The target is a DUF7455 domain-containing protein from Cellulomonadaceae, or possibly one domain of it. Its binding site, approached here by an antibody Fv, combines a loop bearing charged residues and cysteines, a hydrophobic patch on strands, and a histidine-rich helical surface.

Target sequence: MTALTLDTLAPELTRQDRCDRCGAQAFVKATIPTADGMELLFCGHHFRAHELKLVAAGATIQDERHRIDEQAAERV

Starting Fv: VH: QVQLVQSGAEVKKPGASVKVSCKASGYTFTDIKIHWVRQAPGQGLEWMGYIMARYDATKYNEKFKGKATMTSDTSASTAYMELSSLRSDDTAVYYCARPLDRDADGLAYWGQGTTVTVSS VL: DIVMTQSPSTLSASVGDRVTITCKASQGVFQDLAWYQQKPGKAPKLLISDASTLQSGVPSRFSGSGSGTEFTLTISSLQPDDFATYFCQQHLGFPRTFGQGTKLEIK

Computed backbone of the complex, before any changes:
């Protein structure tokens, strides 16, 4: 596992950041090390489905999944 | 049966706007993203963006930001795309499409297309 | 943007031929690639997703393969209904991007 975490240099994900697969709120951003720095956004479910291939590709992971319970507690 | 039915053809002058509709049936409209794809005459396909009605969430191809506005009306199970400040190079067929399910990304269901013609 | 380049742009073939269309991505897309068929005046039809997953109702003579940057669509025995334009599309990154298309014509 070679992914790097850049939490201190990146803005926090917000409710405007949507999972690339389903459109739910994203809690993970993966940046693939390409010339364009391709950014992919995931909810918890879809990140688990893609995690192994992203880590193997050397993606930089901004993991905010700890916030899932915080966001759920704010909803009615 | 899943079905996407689009509004009819439009002929517009430069500078006008147009709003294309895409009425969904046969599934829960808020479960699945609606994508918009355009095809200029004799040309290939261009992805414009998607809307996820459940969250009123959109993602745009940067090329079309400021040109296209995607909205939805959940009570009518309808997605909309408005094109503003029309130019002749906006002449195209505009499609709505959706993936098979929330885990899929290939566009399995397509509307019939809406031809927008922009001419003087 | 991930540029998808198809080859050939036009392919002439006869009924019964085996044909192969190639799609190259400007950067790796894993297996996140779809193939579509489009006939004149009609919407595209999804044939294959995830590089090799054949969609329901698509004849088994269609197959897809590849990963990373190079992908192929193969029609094992061409039928009259297969004369159309074919597009690949990556579904990894945003914006989604399509290849320029391959027109498959009757010889």
């Amino acid at each position: 596992m070679t992914a790097l975490t850049l939490d201190t240099l990146a803005p926090e994900l917000t409710r405007q950041d949507r999972c690339d697969r389903c459109g739910a709120q994203a809690f993970v951003k993966a940046t693939i090390p390409t010339a364009d720095g391709m950014e992919l956004l995931f909810c918890g479910h879809h990140f688990r489905a893609h995690e192994l291939k992203l880590v193997a590709a050397g993606a930089t992971i901004q993991d905010e999944r700890h916030r899932i319970d915080e966001q759920a507690a704010e909803r009615v | 049966q899943v079905q996407l039915v689009q509004s009819g053809a439009e002929v517009k002058k430069p500078g006008a706007s147009v709003k294309v509709s895409c009425k969904a049936s046969g599934y829960t409209f808020t479960d699945i993203k609606i994508h918009w794809v355009r095809q200029a005459p004799g040309q290939g396909l261009e992805w414009m963006g998607y809307i996820m009605a459940r969250y009123d969430a959109t993602k745009y191809n940067e090329k079309f930001k400021g040109k296209a506005t995607m909205t939805s009306d959940t009570s009518a199970s309808t997605a909309y795309m408005e094109l503003s400040s029309l130019r002749s190079d906006d002449t195209a067929v505009y499609y709505c499409a959706r993936p098979l399910d929330r885990d899929a990304d290939g566009l399995a269901y397509w509307g019939q297309g809406t031809t927008v013609t922009v001419s003087s | 943007d991930i540029v998808m380049t198809q080859s050939p742009s036009t392919l002439s073939a006869s009924v019964g031929d085996r044909v192969t269309i190639t799609c190259k991505a400007s950067q790796g897309v894993f297996q996140d690639l779809a193939w579509y068929q489009q006939k004149p005046g009609k919407a595209p039809k999804l044939l294959i997703s995830d590089a090799s997953t054949l969609q329901s109702g698509v004849p088994s003579r269609f197959s897809g393969s590849g990963s990373g940057t190079e992908f192929t669509l193969t029609i094992s025995s061409l039928q009259p209904d297969d004369f159309a334009t074919y597009f690949c599309q990556q579904h990894l990154g945003f914006p989604r991007t399509f290849g320029q298309g391959t027109k498959l014509e009757i010889k």

Binder residues carry H: for the heavy chain or L: for the light chain, while target residues have no prefix; numbering is sequential along each chain. All structures and binding effects here, however believable, are computed rather than measured.

Problem 1. L:His91 only grazes Arg21. What does tyrosine in place of L:His91 do?

Solution. Predicted binding is about the same, so the starting design stays. Tyrosine also just grazes Arg21, although H:Lys33 now leans on that residue. Neither ring seems to contribute much.

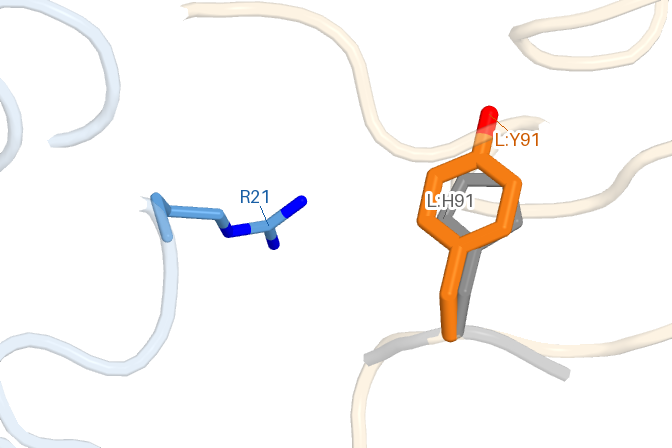
Tyrosine (orange) in place of L:His91 (gray), with the target's Arg21 (blue). Each close-up shows one of several predicted models, with close polar atoms joined by dashes; a bond that most other predictions lack is treated as absent in the text.

Problem 2. H:Lys33 hydrogen-bonds to the backbone of Asp20 and Arg21. How does valine in place of H:Lys33 fare?

Solution. It gives a far better predicted binder and is carried forward. Valine rests against Cys22, and H:Tyr50 gains hydrogen bonds to the backbone of Cys19 and Asp20, though contacts with Arg18 and the bond from H:Asp103 to His46 go. A short, uncharged side chain probably lets the target loop settle against H:Tyr50.

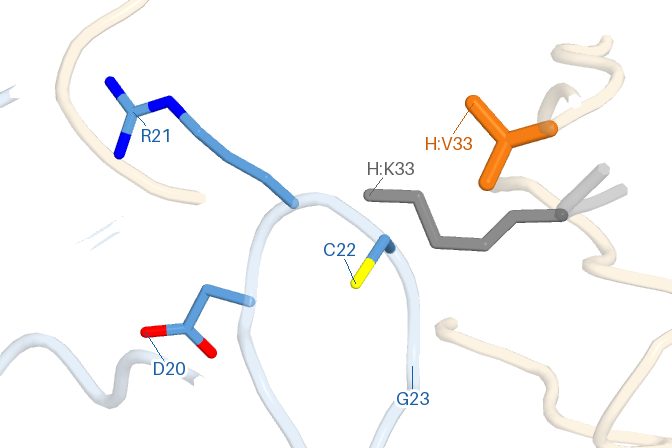
Valine in place of H:Lys33, with Asp20, Arg21, Cys22 and Gly23.

Problem 3. H:Met52 now touches Cys22; H:Arg102 touches His45 and bonds through its backbone to His46; L:Phe30 covers Ile32, Lys53, Leu54 and Ala57. What follows from serine in place of H:Met52, tyrosine in place of H:Arg102 and leucine in place of L:Phe30?

Solution. This step is predicted to strengthen binding, and all three replacements are kept. Serine hydrogen-bonds to the Cys22 backbone, tyrosine adds packing against Cys22 and His46, and leucine retains Ile32 and Ala57. L:Asp32 regains a salt bridge to Arg21. A closer fit around Cys22 may explain the gain, but no single replacement can be credited.

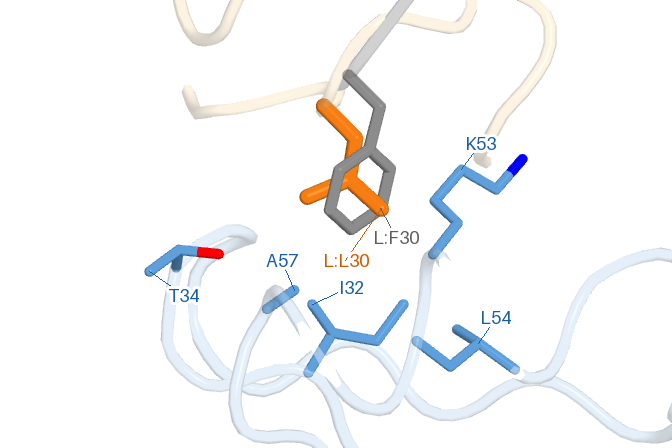
Leucine in place of L:Phe30, with Ile32, Lys53, Leu54 and Ala57.

Problem 4. H:Tyr102 contacts Cys22, His45 and His46; L:Leu92 sits on Ile32, Met38 and Leu40; L:Gly93 skims Met38. What about aspartate in place of H:Tyr102, tyrosine in place of L:Leu92 and alanine in place of L:Gly93?

Solution. The variant is a far poorer predicted binder and is dropped. Alanine reaches Met38, but aspartate keeps only the backbone bond to His46, tyrosine hardly meets the hydrophobic patch, and L:Asp32 loses its bridge to Arg21. Lost packing by both chains is a likely cause.

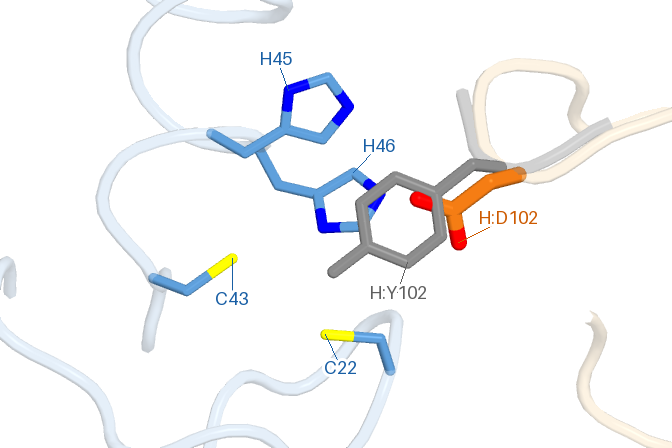
Aspartate in place of H:Tyr102, with Cys22, His45 and His46.

Problem 5. H:Val33 touches Cys22, L:Gly28 brushes Thr34 and Ala35, and L:Phe94 lies against Asp20 and Arg21. What happens with proline in place of H:Val33, serine in place of L:Gly28 and leucine in place of L:Phe94?

Solution. Little change in binding is expected, and the best design so far stands. Proline preserves the Cys22 contact, serine brushes Met38, and leucine holds only Asp20. H:Tyr50 loses its bond to Asp20, while H:Lys59 gains one to the Arg18 backbone, so losses and gains may cancel.

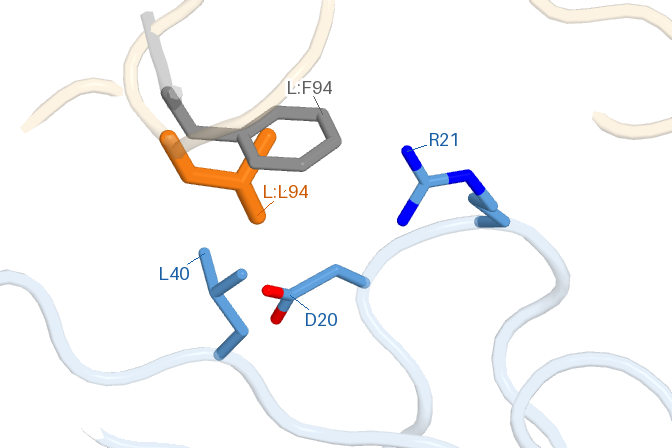
Leucine in place of L:Phe94, with Asp20, Arg21 and Leu40.

Problem 6. H:Tyr55 lies along Cys22, Gly23 and Ala24, L:Leu92 occupies the hydrophobic patch, and L:Gly93 skims Met38. What comes of phenylalanine in place of H:Tyr55, asparagine in place of L:Leu92 and serine in place of L:Gly93?

Solution. By the model, this variant is much less likely to bind, and it is set aside. No reliable pose emerges, so its contacts are unknown. Polar asparagine facing the hydrophobic patch is one suspect.

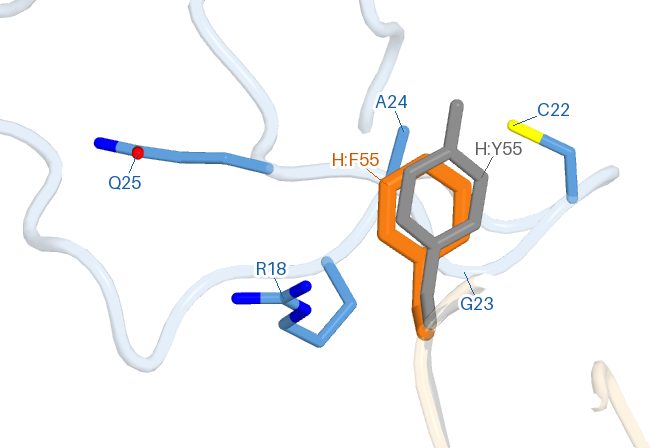
Phenylalanine in place of H:Tyr55, with the variant laid onto the earlier design's pose beside Cys22, Gly23 and Ala24.

Problem 7. H:Val33 touches Cys22, H:Asp105 forms a salt bridge with Arg21, and L:Gly28 brushes Thr34 and Ala35. How do aspartate in place of H:Val33, isoleucine in place of H:Asp105 and glutamate in place of L:Gly28 fare?

Solution. Together they are expected to hurt greatly, and none is kept. Aspartate scarcely reaches Arg21 and Cys22, isoleucine touches Arg21 without pairing its charge, and glutamate meets Ile32. The missing salt bridge and looser Cys22 packing probably both matter.

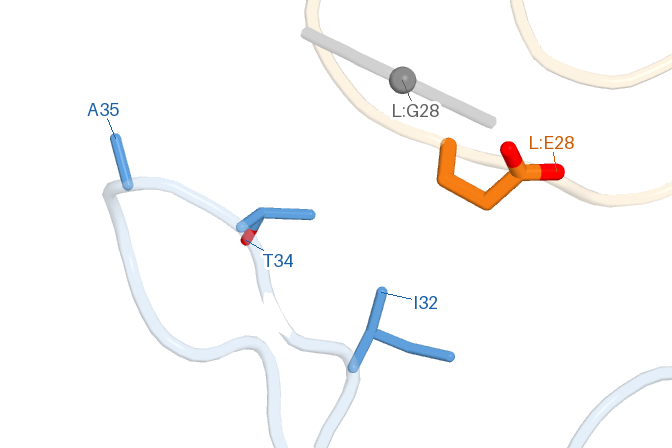
Glutamate in place of L:Gly28, with Ile32, Thr34 and Ala35.

Problem 8. H:Gly106, in CDR-H3, has no lasting contact with the target. What does serine in place of H:Gly106 do?

Solution. The variant is about as likely to bind, by the model, and glycine stays. Serine makes no lasting contact either, presumably why it is tolerated, although H:Lys59 stops packing against Asp20.

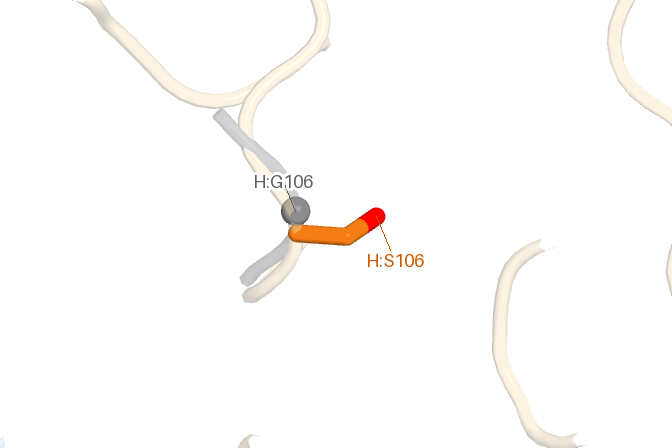
Serine in place of H:Gly106, with no target residue near enough to draw.

Problem 9. H:Tyr102 contacts Cys22, His45 and His46; H:Asp105 pairs with Arg21; L:Asp32 pairs with Arg21 and Lys53. What follows from histidine in place of H:Tyr102, leucine in place of H:Asp105 and glutamate in place of L:Asp32?

Solution. The step is predicted to weaken binding sharply and is discarded. Histidine retains Cys22 and His46 but loses His45, leucine merely rests on Arg21, and glutamate hardly reaches Arg21 or His50. The vanished salt bridges are the likeliest cause; even glutamate, with the same charge on a longer arm, does not reproduce them here.

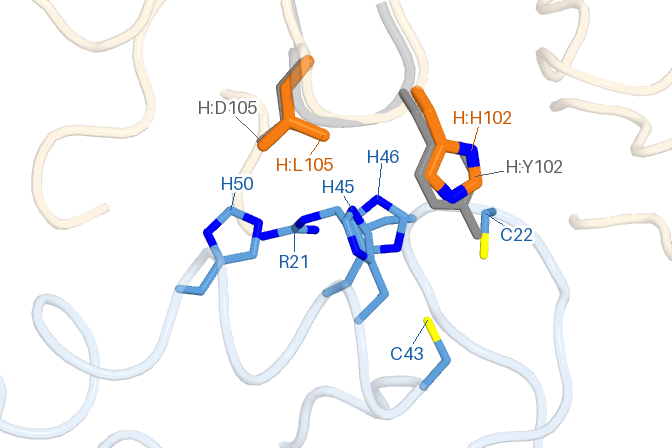
Histidine in place of H:Tyr102 and leucine in place of H:Asp105, with Arg21, Cys22, His45 and His46.

Problem 10. H:Asp103 touches and hydrogen-bonds to His45, and H:Asp105 pairs with Arg21. What about histidine in place of H:Asp103 and glutamine in place of H:Asp105?

Solution. The result is a poorer predicted binder, so both aspartates stay. Histidine contacts Ala49 instead of His45, and glutamine lies against Arg21 without a salt bridge. A new hydrogen bond from H:Tyr102 to His46 apparently cannot make up for the lost polar pairings.

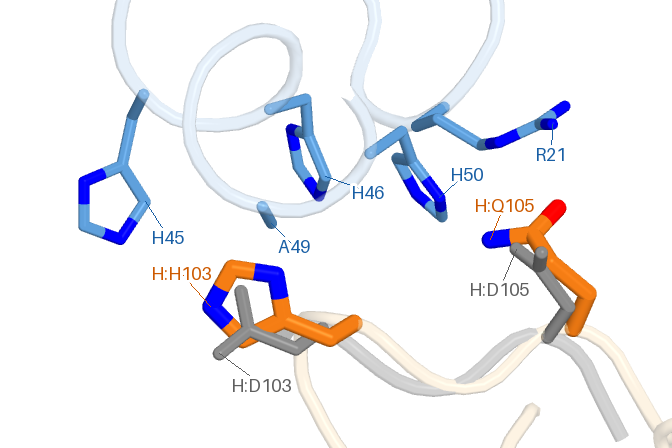
Histidine in place of H:Asp103 and glutamine in place of H:Asp105, with Arg21, His45 and Ala49.

Problem 11. H:Tyr55 covers Cys22, Gly23 and Ala24, while H:Tyr102 contacts Cys22, His45 and His46. What happens with valine in place of H:Tyr55 and arginine in place of H:Tyr102?

Solution. The pair is expected to help and becomes part of the best design so far. Valine keeps Gly23 and Ala24; the restored arginine keeps His45 and the backbone bond to His46. Both leave Cys22, whose backbone now bonds to H:Tyr50, and H:Asp103 shifts its packing to Ala49. Removing the rings may let the loop seat better, though the two effects cannot be separated.

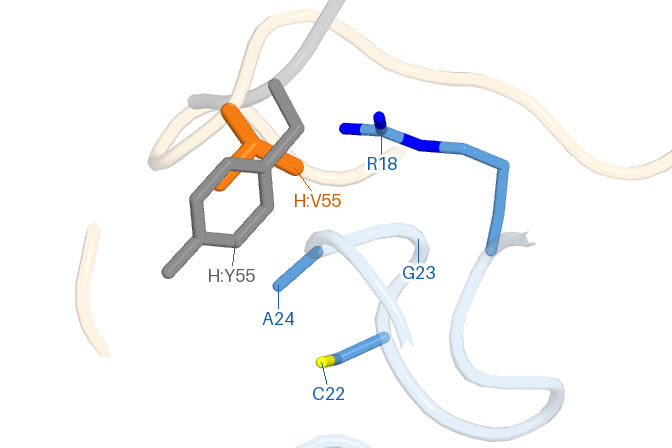
Valine in place of H:Tyr55, with Cys22, Gly23 and Ala24.

Problem 12. H:Tyr50 hydrogen-bonds to the backbone of Cys19, Asp20, Cys22 and Gly23; L:Leu30 touches Ile32 and Ala57; L:Leu92 occupies the hydrophobic patch. What comes of phenylalanine in place of H:Tyr50, phenylalanine in place of L:Leu30 and arginine in place of L:Leu92?

Solution. Binding becomes far less likely, by the model, and nothing is kept. The pose is too uncertain to give contacts. Since L:Phe30 was accommodated earlier, suspicion falls more on the missing tyrosine hydroxyl and the charge facing the patch.

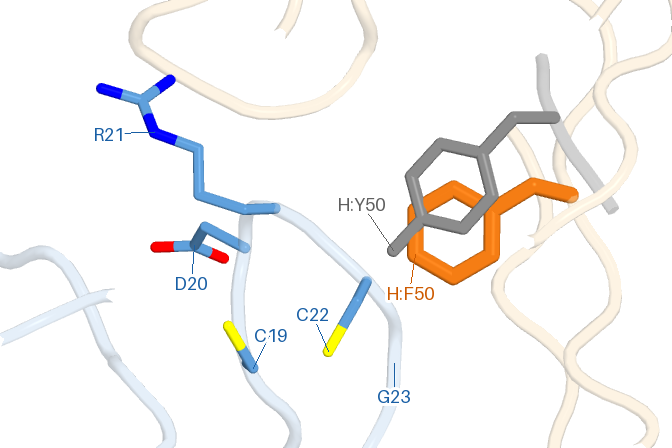
Phenylalanine in place of H:Tyr50, with the target loop from Cys19 to Gly23.

Problem 13. H:Tyr50 grips that loop, L:Gln27 bonds to the Ala35 backbone and touches Asp36, and L:Leu92 sits on Ile32, Met38 and Leu40. How do threonine in place of H:Tyr50, arginine in place of L:Gln27 and isoleucine in place of L:Leu92 fare?

Solution. They make a much poorer predicted binder and are dropped. Arginine adds a bond to the Asp36 backbone, and isoleucine loses Ile32 while bonding through its backbone to Arg21. Threonine has no lasting contact, and the salt bridge from H:Lys59 to Asp20 goes. Releasing the loop probably outweighs the new bonds.

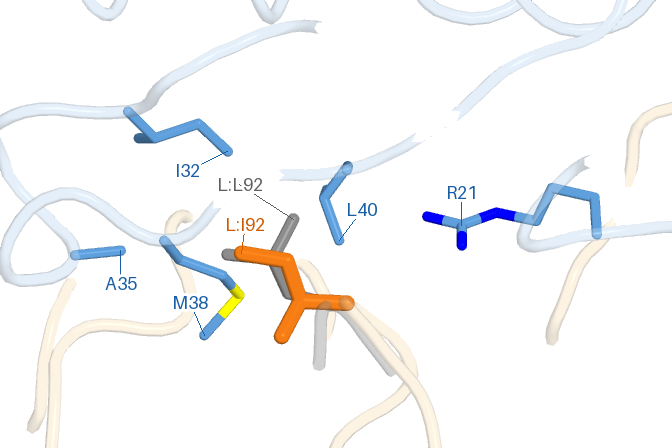
Isoleucine in place of L:Leu92, with Arg21, Ile32, Met38 and Leu40.

Problem 14. L:Gly28 brushes Thr34 and Ala35, and L:Phe94 lies against Asp20 and Arg21. What do serine in place of L:Gly28 and leucine in place of L:Phe94 do now?

Solution. They are predicted to weaken binding greatly and are not kept. Serine grazes Thr34 and Met38, and leucine loses Arg21. H:Tyr50 loses its bond to Cys22 and H:Lys59 its bridge to Asp20, suggesting a looser hold on the loop. Both replacements were tolerated in step 5, alongside H:Pro33, H:Tyr55 and H:Tyr102, so their cost seems to depend on context.

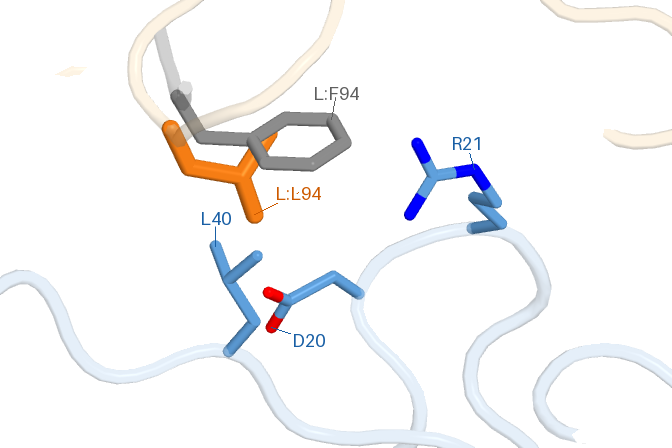
Leucine in place of L:Phe94, with Asp20, Arg21 and Leu40.

Problem 15. H:Val55 rests on Gly23 and Ala24. What does glycine in place of H:Val55 do?

Solution. This replacement alone is expected to hurt badly, so valine stays. Glycine makes no lasting contact, and the other contacts are unchanged. This end of the loop apparently needs a side chain to cover it.

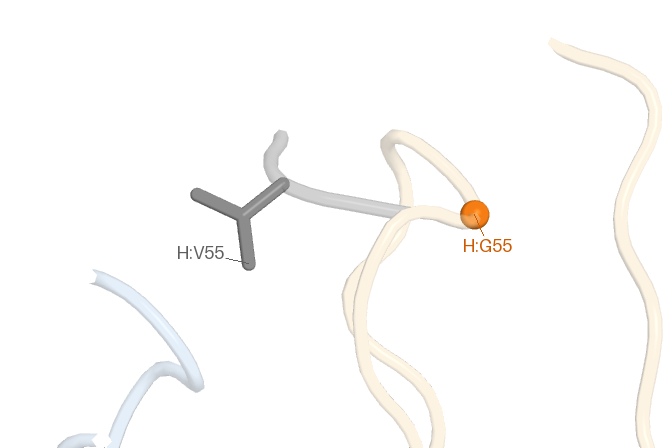
Glycine in place of H:Val55, with the old binder laid onto the new pose and no target residue near enough to draw.

Problem 16. L:Gln27 engages Ala35 and Asp36, and L:Leu92 occupies the hydrophobic patch. What follows from serine in place of L:Gln27 and arginine in place of L:Leu92?

Solution. The variant is far less likely to bind, by the model, and is discarded. It has no dependable pose to explain why. As in step 12, arginine may suit the nonpolar patch poorly, but shortening L:Gln27 could also contribute.

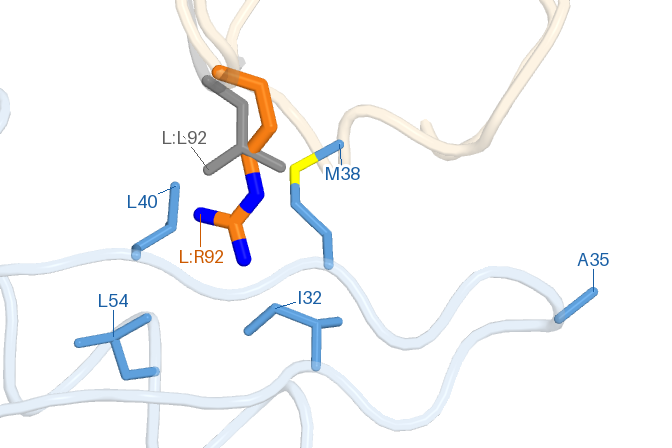
Arginine in place of L:Leu92, with Ile32, Met38 and Leu40.

Problem 17. Besides its hydrogen bonds to the loop, H:Tyr50 presses against Asp20, Arg21 and Cys22. How does tryptophan in place of H:Tyr50 fare?

Solution. It gives a roughly equal predicted binder, and tyrosine stays. Tryptophan bonds only to the Asp20 backbone but spreads from Asp20 to Gly23. Broader packing may compensate for the lost hydrogen bonds.

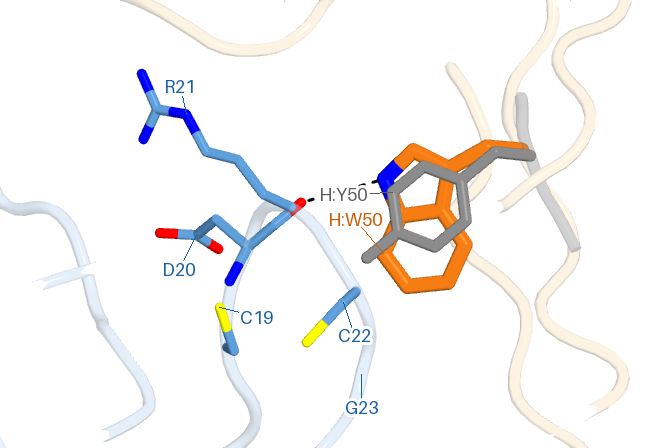
Tryptophan in place of H:Tyr50, with the target loop from Cys19 to Gly23.

Problem 18. H:Arg102 touches His45 and bonds through its backbone to His46, while H:Asp105 pairs with Arg21. What about asparagine in place of H:Arg102 and glutamate in place of H:Asp105?

Solution. This step is predicted to weaken binding and is not adopted. Glutamate keeps the salt bridge and adds a hydrogen bond to His50. Asparagine keeps the backbone bond but loses His45, and H:Asp103 leaves Ala49. Reduced packing on the helical surface may be responsible, though the longer acid could share the cost.

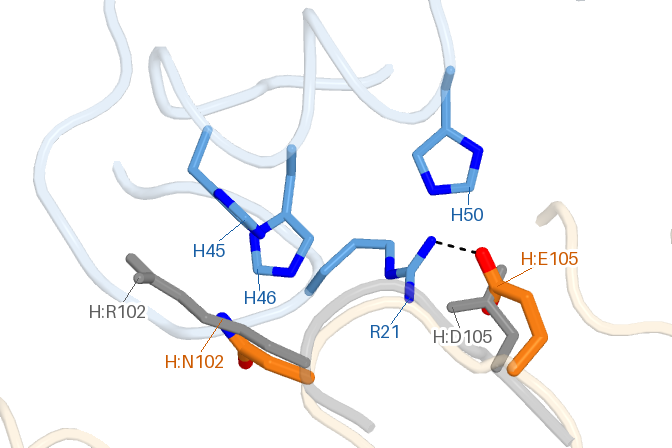
Asparagine in place of H:Arg102 and glutamate in place of H:Asp105, with Arg21, His45, His46 and His50.

The best design overall comes from step 11 and is a far better predicted binder than the start. It differs from the start by H:Val33, H:Ser52, H:Val55 and L:Leu30.

Final Fv: VH: QVQLVQSGAEVKKPGASVKVSCKASGYTFTDIVIHWVRQAPGQGLEWMGYISARVDATKYNEKFKGKATMTSDTSASTAYMELSSLRSDDTAVYYCARPLDRDADGLAYWGQGTTVTVSS VL: DIVMTQSPSTLSASVGDRVTITCKASQGVLQDLAWYQQKPGKAPKLLISDASTLQSGVPSRFSGSGSGTEFTLTISSLQPDDFATYFCQQHLGFPRTFGQGTKLEIK

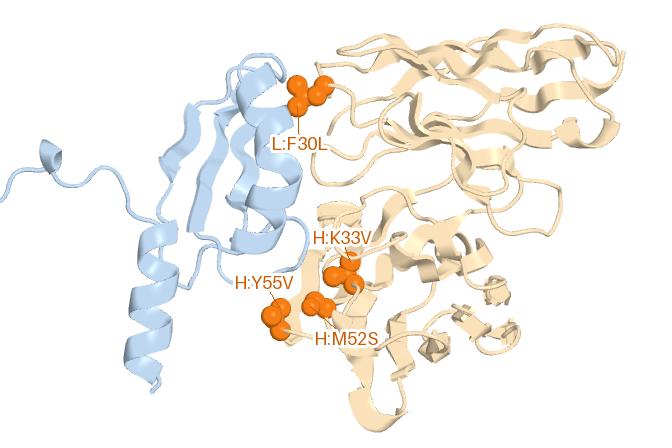
The final complex, with the target pale blue, the binder pale orange and side chains that differ from the start as orange spheres.

The predictions favor a close hold on the loop from Cys19 to Ala24. That means a compact nonpolar residue at H:33, an aromatic hydrogen-bond donor such as tyrosine or tryptophan at H:50, and a side chain such as valine at H:55. Around Arg21 they favor the short acids H:Asp105 and L:Asp32, with L:Phe94 alongside. L:Leu92 and L:Leu30 suit the hydrophobic surface around Ile32, and arginine or tyrosine at H:102 is long enough to reach His45.

The clearest things to avoid are lysine at H:33 and glycine at H:55, each judged by a single replacement. Combined replacements also argue, less directly, against an uncharged residue at H:105, phenylalanine or threonine at H:50, and polar, charged or bulky aromatic side chains at L:92.